# Editing a minibinder against an archaeal EMAP domain protein

The target is an EMAP domain protein from Archaea.

Target sequence: MDLRVGRVETAEGIDDADDLARLEVDIGVETRQIVAGIKQLHDLDAVEGQKIVVVANLEQTELFGYKSNGMVLAAGDQADLLTTHEDAKPGERVR

Starting minibinder: SRGMTVEEVVDLLAEIADFVDRRGIESVYVSAPFRLRSVEDAEEVIRRLRSRGYEVTRAEPIISQIVRDEDGLVPVIMLTAVIRRLPPSER

Co-folded model of the target and the binder:
Amino acid sequence: MDLRVGRVETAEGIDDADDLARLEVDIGVETRQIVAGIKQLHDLDAVEGQKIVVVANLEQTELFGYKSNGMVLAAGDQADLLTTHEDAKPGERVR
Amino acid sequence: SRGMTVEEVVDLLAEIADFVDRRGIESVYVSAPFRLRSVEDAEEVIRRLRSRGYEVTRAEPIISQIVRDEDGLVPVIMLTAVIRRLPPSER
Repeated sequence: MDLRVGRVETAEGIDDADDLARLEVDIGVETRQIVAGIKQLHDLDAVEGQKIVVVANLEQTELFGYKSNGMVLAAGDQADLLTTHEDAKPGERVR
Repeated sequence: SRGMTVEEVVDLLAEIADFVDRRGIESVYVSAPFRLRSVEDAEEVIRRLRSRGYEVTRAEPIISQIVRDEDGLVPVIMLTAVIRRLPPSER
């Protein structure tokens, strides 16, 4: 399992899916698009700029015309996004 | 690419649930698309997690897209779930 620090550069709802958002996430060496079921649980504008924890070793998939390459980790029934200390930089491994 | 096997998905999700448990986080919310052979395979992921001593709630495998591979049409399944590692007394 490959966990990385990411920073959410953009977060937008997917119009054709009630529950899905697409995130553009800086993981240091690249920016990845990740599709996640957090649209109904978050203010997506507030998600932008947050540091998050990304599972970076998933097979890329595609849905609704958007690529998804990773998974965002969250806690509990309300999908509280896992975050890192303020000094962690995008691309650092989470151990 | 051929997607992930049931066993690979189960191992990944268990590893994630263990990671958060070691850090004092009671449960993990996961939501990601997987290319599995069928909805039955997604249901088997959930069953195997439960049999390994995880509580799995809010599990809803939804077919998000169907793609063609060498063996025919294969779904992309959005799997959303809340997963908690059960203490030994509950397993």

All structures and outcomes here are computed predictions, plausible but untested by experiment.

## Trial 1: Ser27Phe/Pro33Gln

The binder's Ser27 makes a backbone hydrogen bond with target Gly76, while its Pro33 rests against target Thr61, Leu63 and Ser68. The edits are predicted to be strongly deleterious and are dropped. Phe27 keeps the backbone bond, but Gln33 touches only Leu63. A compact proline ring may fit here better than a flexible polar chain, though either edit could be responsible.

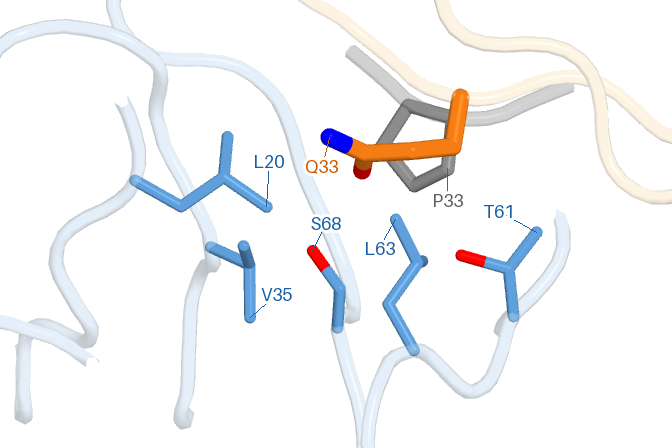
Pro33Gln near target Thr61, Leu63 and Ser68, with the old side chain gray, the new one orange and target residues blue. Only one of the repeated predictions is pictured each time, with dashes for its possible hydrogen bonds; the description keeps to bonds found in a majority of the models.

## Trial 2: Ala32Ser/Ala59Lys

Binder Ala32 lies against target Met71, and binder Ala59, in a loop, has no steady partner. This pair is computed to be highly favorable and enters the parent sequence. Ser32 retains the Met71 contact, and Lys59 just reaches target Asp77. A positive charge near that carboxylate plausibly helps, but the small contact changes neither explain so large a gain nor single out one edit.

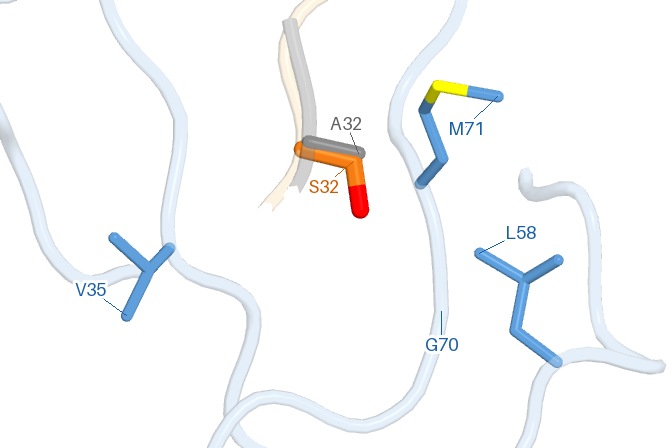
Ala32Ser near target Val35, Leu58, Gly70 and Met71.

## Trial 3: Glu15Lys/Val30Phe

Glu15, on the binder's first helix, touches target Met1, and Val30, on its first strand, touches target Met71. The variant is predicted to bind more weakly, so the parent sequence stands. Both new residues keep those partners, but binder Pro33 loses target Leu63, and binder Val82 loses target Gly76 and Asp77. The larger phenylalanine may shift how the strand sits.

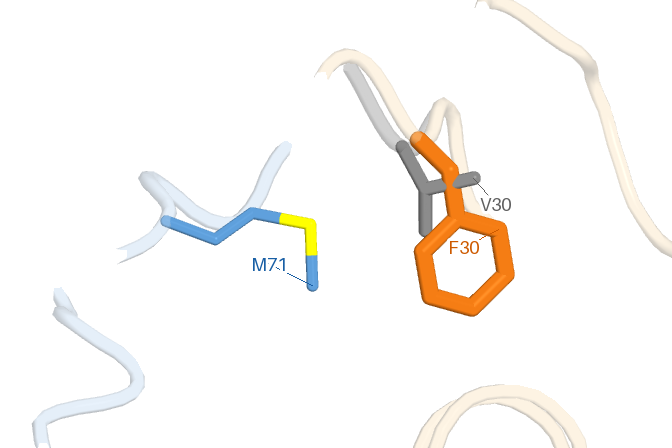
Val30Phe beside target Met71.

## Trial 4: Glu15Phe/Tyr29Ile

Binder Glu15 touches target Met1. Binder Tyr29 contacts target Leu41, Ala74 and Ala79, and hydrogen-bonds to the backbones of Gly37 and Ala74. The result is computed to be very unfavorable, and neither edit stays. Phe15 still meets Met1, but Ile29 holds only Ala74. Isoleucine lacks tyrosine's reach and hydroxyl, which probably accounts for part of the loss.

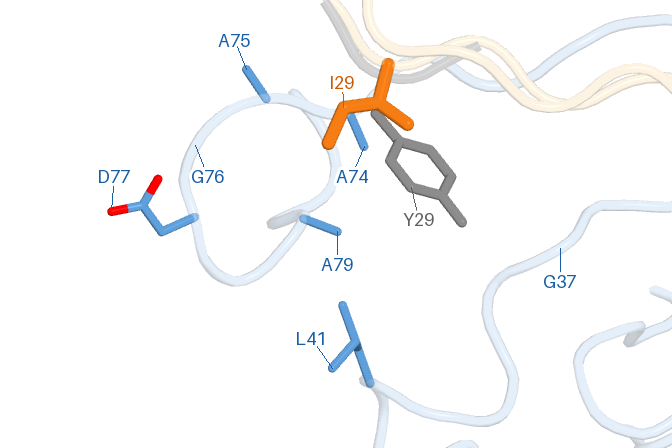
Tyr29Ile among target Gly37, Leu41, Ala74 and Ala79.

## Trial 5: Tyr54Leu/Glu60Gln

Binder Tyr54 has no lasting target contact, while binder Glu60 sits against the similarly charged target Asp19. The edits are predicted to be beneficial, and both join the parent sequence. Leu54 likewise has no partner. Gln60 stays against Asp19 and also contacts target Gly37, hydrogen-bonding to its backbone, while binder Lys59 now forms a salt bridge with target Asp77. Exchanging a repelled carboxylate for an amide of the same length is the likeliest explanation, although Leu54 may contribute indirectly.

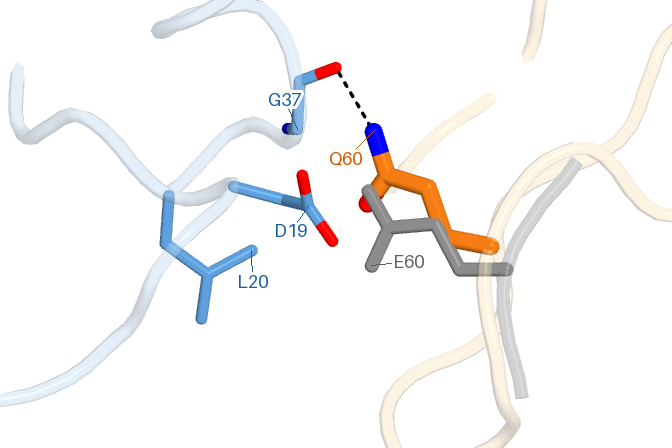
Glu60Gln near target Asp19, Leu20 and Gly37.

## Trial 6: Leu12Asp/Gln60Arg

In the parent sequence, Leu12 contacts target Met1, and Gln60 engages target Asp19 and Gly37. Binding is predicted to be much weaker, and the pair is discarded. Asp12 only grazes target Asn57 and Leu58. Arg60 forms a salt bridge with Asp19 but gives up Gly37. The new charge pair apparently cannot make up for losing a hydrophobic contact and a hydrogen bond.

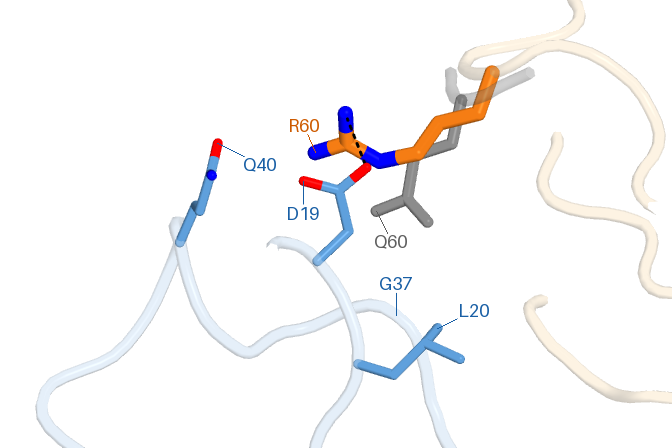
Gln60Arg near target Asp19, Leu20, Gly37 and Gln40.

## Trial 7: Lys59Ala/Gln60Thr

Binder Lys59 pairs with target Asp77, and its neighbor Gln60 meets target Asp19 and Gly37. Replacing both is predicted to be severely deleterious, leaving the parent sequence unchanged. Neither Ala59 nor Thr60 holds a steady contact, and several binder contacts with target Leu63 and Phe64 also disappear. This loop seems to need longer polar side chains to reach the target.

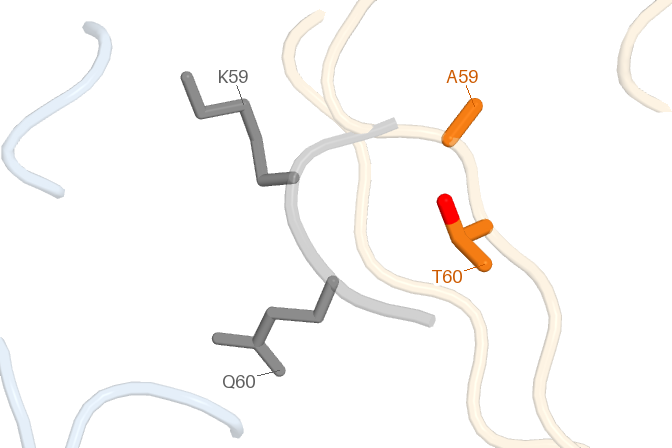
Gln60Thr and Lys59Ala, with the old binder laid onto the new pose and no target residue close enough to draw.

## Trial 8: Ser1His/Gln65Phe

The binder's Ser1 hydrogen-bonds to target Glu59. Its Gln65 leans on target Leu63 and bonds to the backbone of target Phe64. The pair is computed to be strongly unfavorable and is set aside. His1 merely brushes Glu59, while Phe65 touches Leu63 and Phe64 without the hydrogen bond. Binder Ile63 and Met78 also lose contacts there, suggesting that the ring displaces its neighbors.

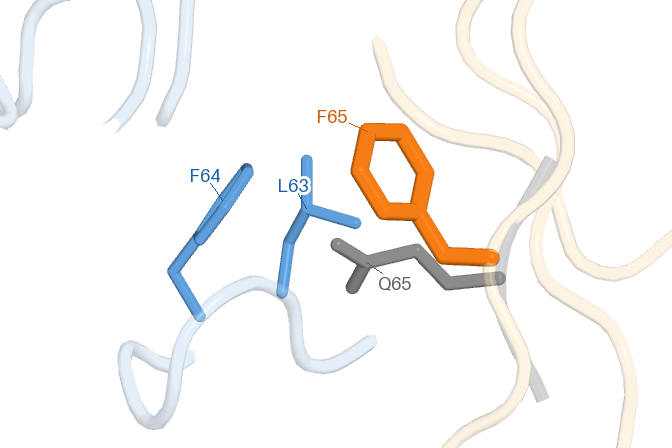
Gln65Phe beside target Leu63 and Phe64.

## Trial 9: Glu15Ile/Arg35Asp

Binder Glu15 lies beside target Met1, and binder Arg35 skims target Thr61. This design is predicted to bind more weakly and is not kept. Ile15 retains Met1, and Asp35 lightly touches the target's Gln60 and Thr61. Elsewhere, binder Gly3 loses its bond to target Glu59. Added negative charge near the target's Glu59 and Glu62 could be costly, but the contacts do not settle the cause.

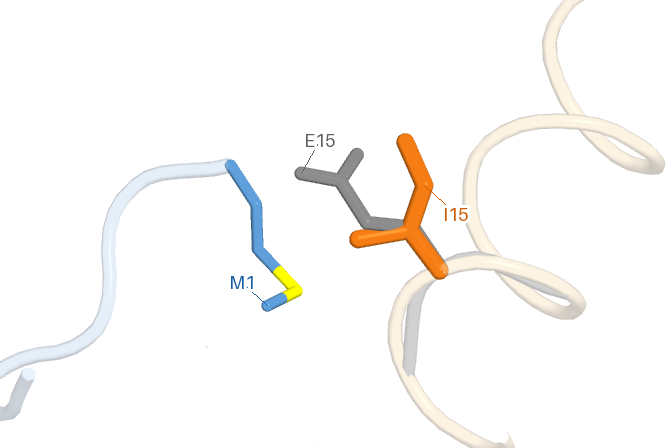
Glu15Ile beside target Met1.

## Trial 10: Glu15Val/Tyr29Arg

These edits replace binder Glu15, next to target Met1, and binder Tyr29, which spans target Gly37, Leu41, Ala74 and Ala79. They are predicted to be highly deleterious, so the parent sequence holds. Val15 keeps Met1. Arg29 preserves most of tyrosine's contacts and gains a salt bridge with target Asp19, but loses Leu41. Binder Gln60 meanwhile loses Asp19 and its bond to Gly37, so arginine may compete with it for the same partners.

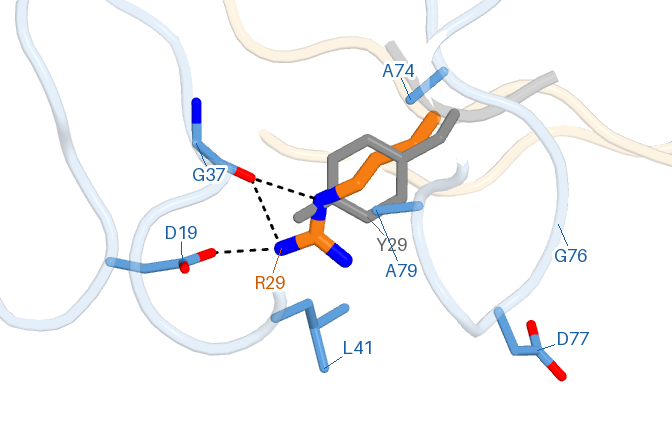
Tyr29Arg near target Asp19, Gly37, Leu41, Ala74 and Ala79.

## Trial 11: Ser32Asn/Arg35Asn

Binder Ser32 touches target Met71, while binder Arg35 has only a glancing contact with target Thr61. The change is predicted to be neutral and is not adopted. Asn32 keeps Met71, and Asn35 settles against Thr61. Binder Pro33 trades its packing with Thr61 for a backbone hydrogen bond, while the binder's helix loses target Val55 and Val94. The gains and losses may simply cancel.

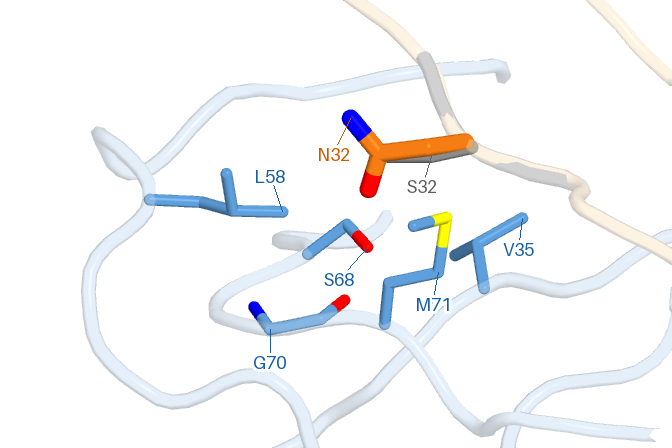
Ser32Asn near target Val35, Leu58, Ser68 and Met71.

## Trial 12: Leu13Met/Arg23Lys

On the binder's first helix, Leu13 grazes target Met71, and Arg23 hydrogen-bonds to the backbone of target Arg95. Predicted binding is essentially unchanged, and the parent sequence remains. Met13 has no steady partner, and Lys23 preserves the hydrogen bond. Both edits are conservative, and either long basic side chain can apparently serve as the donor.

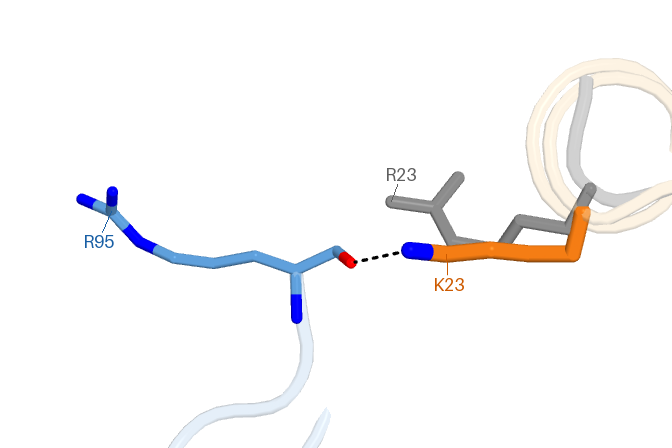
Arg23Lys beside target Arg95.

## Trial 13: Gly3Ala/Tyr29Arg

Binder Gly3 makes a backbone hydrogen bond to target Glu59, and binder Tyr29 occupies its site by target Gly37, Leu41, Ala74 and Ala79. The combination is computed to be very unfavorable and is dropped. Ala3 and binder Ser1 both lose Glu59. Arg29 again takes up target Asp19 and leaves Leu41, while binder Gln60 again loses Asp19 and its Gly37 bond. The repetition supports competition between the two side chains, though Arg29 is never tested alone.

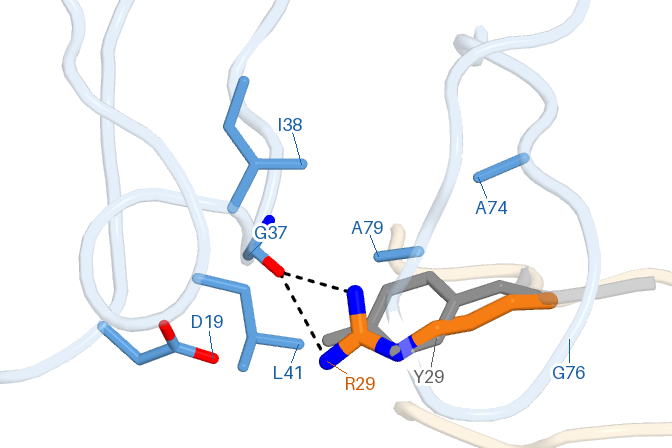
Tyr29Arg near target Asp19, Gly37, Ile38, Leu41 and Ala74.

## Trial 14: Val28Ile/Gln60Asn

Binder Val28 faintly touches target Leu73 and Ala74, while binder Gln60 contacts target Asp19 and Gly37. The edits are predicted to be deleterious and go no further. Ile28 sits more firmly against Leu73, but Asn60 keeps only Asp19. Asparagine offers the same amide on a chain one carbon shorter, probably too short to reach the Gly37 backbone.

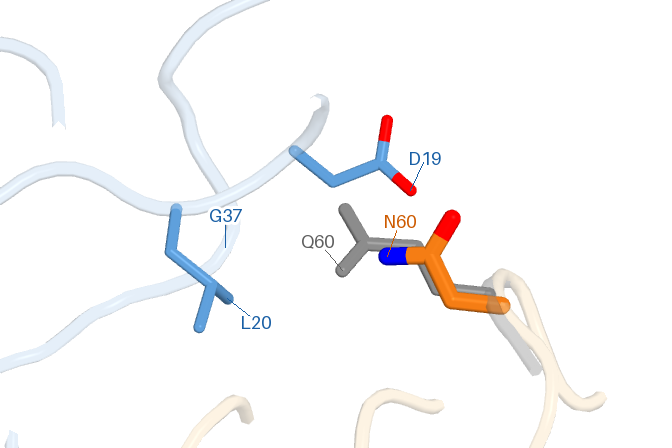
Gln60Asn near target Asp19, Leu20 and Gly37.

## Trial 15: Pro33Lys/Ile63Thr

The binder's Pro33 rests against target Thr61 and Ser68, and its Ile63 against target Phe64. This variant is predicted to bind far more weakly and is rejected. Lys33 touches only target Leu63, as glutamine did earlier, and Thr63 has no steady contact. Binder Gln60 also loses target Gly37. Losing both proline's compact fit and isoleucine's hydrophobic surface probably loosens this side of the interface.

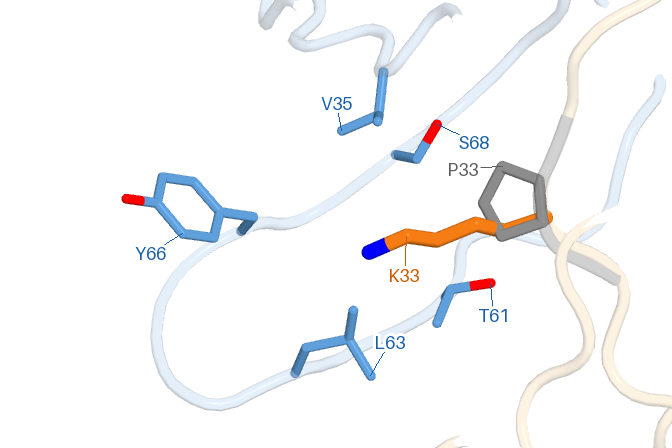
Pro33Lys near target Thr61, Leu63, Tyr66 and Ser68.

## Trial 16: Glu15Arg/Ile16Gln

Binder Glu15 touches target Met1, and binder Ile16 contacts target Met1, Val55 and Leu73. The pair is predicted to be neutral, so the parent sequence is retained. Arg15 and Gln16 keep all these partners, while binder Phe19 exchanges target Val94 for Leu73. The hydrocarbon portions of the new side chains may be enough to cover this hydrophobic patch.

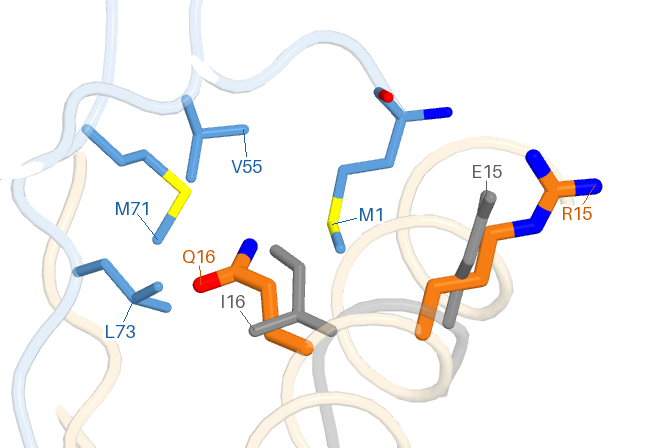
Ile16Gln and Glu15Arg near target Met1, Val55, Met71 and Leu73.

## The resulting design

The best design overall carries Ala32Ser/Tyr54Leu/Ala59Lys/Glu60Gln, from trials 2 and 5. It is predicted to bind far more tightly than the starting minibinder, and its interface is modelled with confidence.

Final sequence: SRGMTVEEVVDLLAEIADFVDRRGIESVYVSSPFRLRSVEDAEEVIRRLRSRGLEVTRKQPIISQIVRDEDGLVPVIMLTAVIRRLPPSER

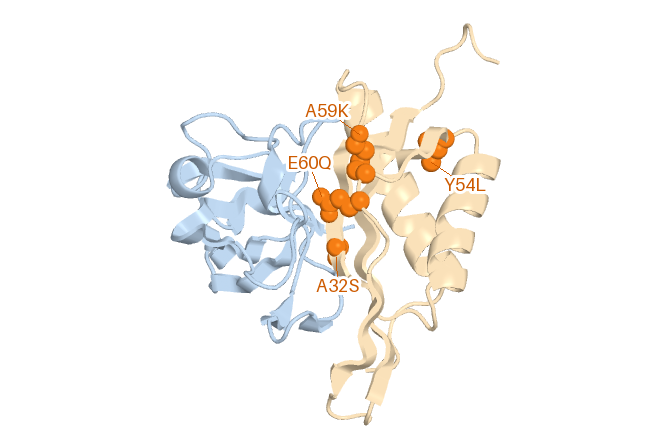
The whole final complex, with the target pale blue, the binder pale orange and side chains that differ from the start as orange spheres.

## What this target wants from a binder

Because edits came in pairs, preferences at single positions remain inferences. The predictions favor a binder strand whose backbone bonds to target Ala74 and Gly76, with Tyr29 reaching Gly37 and Leu41, modest side chains at 30 and 32 against Met71, and Pro33 against Thr61 and Ser68. In the binder's loop, they favor Lys59 opposite target Asp77 and Gln60, an uncharged donor long enough to reach target Gly37 beside Asp19.

The modelled interface also uses binder Leu12, Ile16 and Phe19 to cover the hydrophobic patch around target Met1, and binder Ile63, Gln65 and Met78 to hold target Leu63 and Phe64. Binder Ser1 and Gly3 hydrogen-bond to target Glu59. There appears to be latitude for asparagine at binder positions 32 and 35, lysine at 23, and arginine at 15 together with glutamine at 16.

The predictions disfavor acidic or shorter residues at binder position 60, aspartate at 12, long polar chains at 33, isoleucine at 29, and phenylalanine at 30 or 65. They also argue against chasing target Asp19 with arginine from position 29 or 60: each such design gains the salt bridge, loses the hydrogen bond from position 60 to Gly37, and is predicted to bind much more weakly.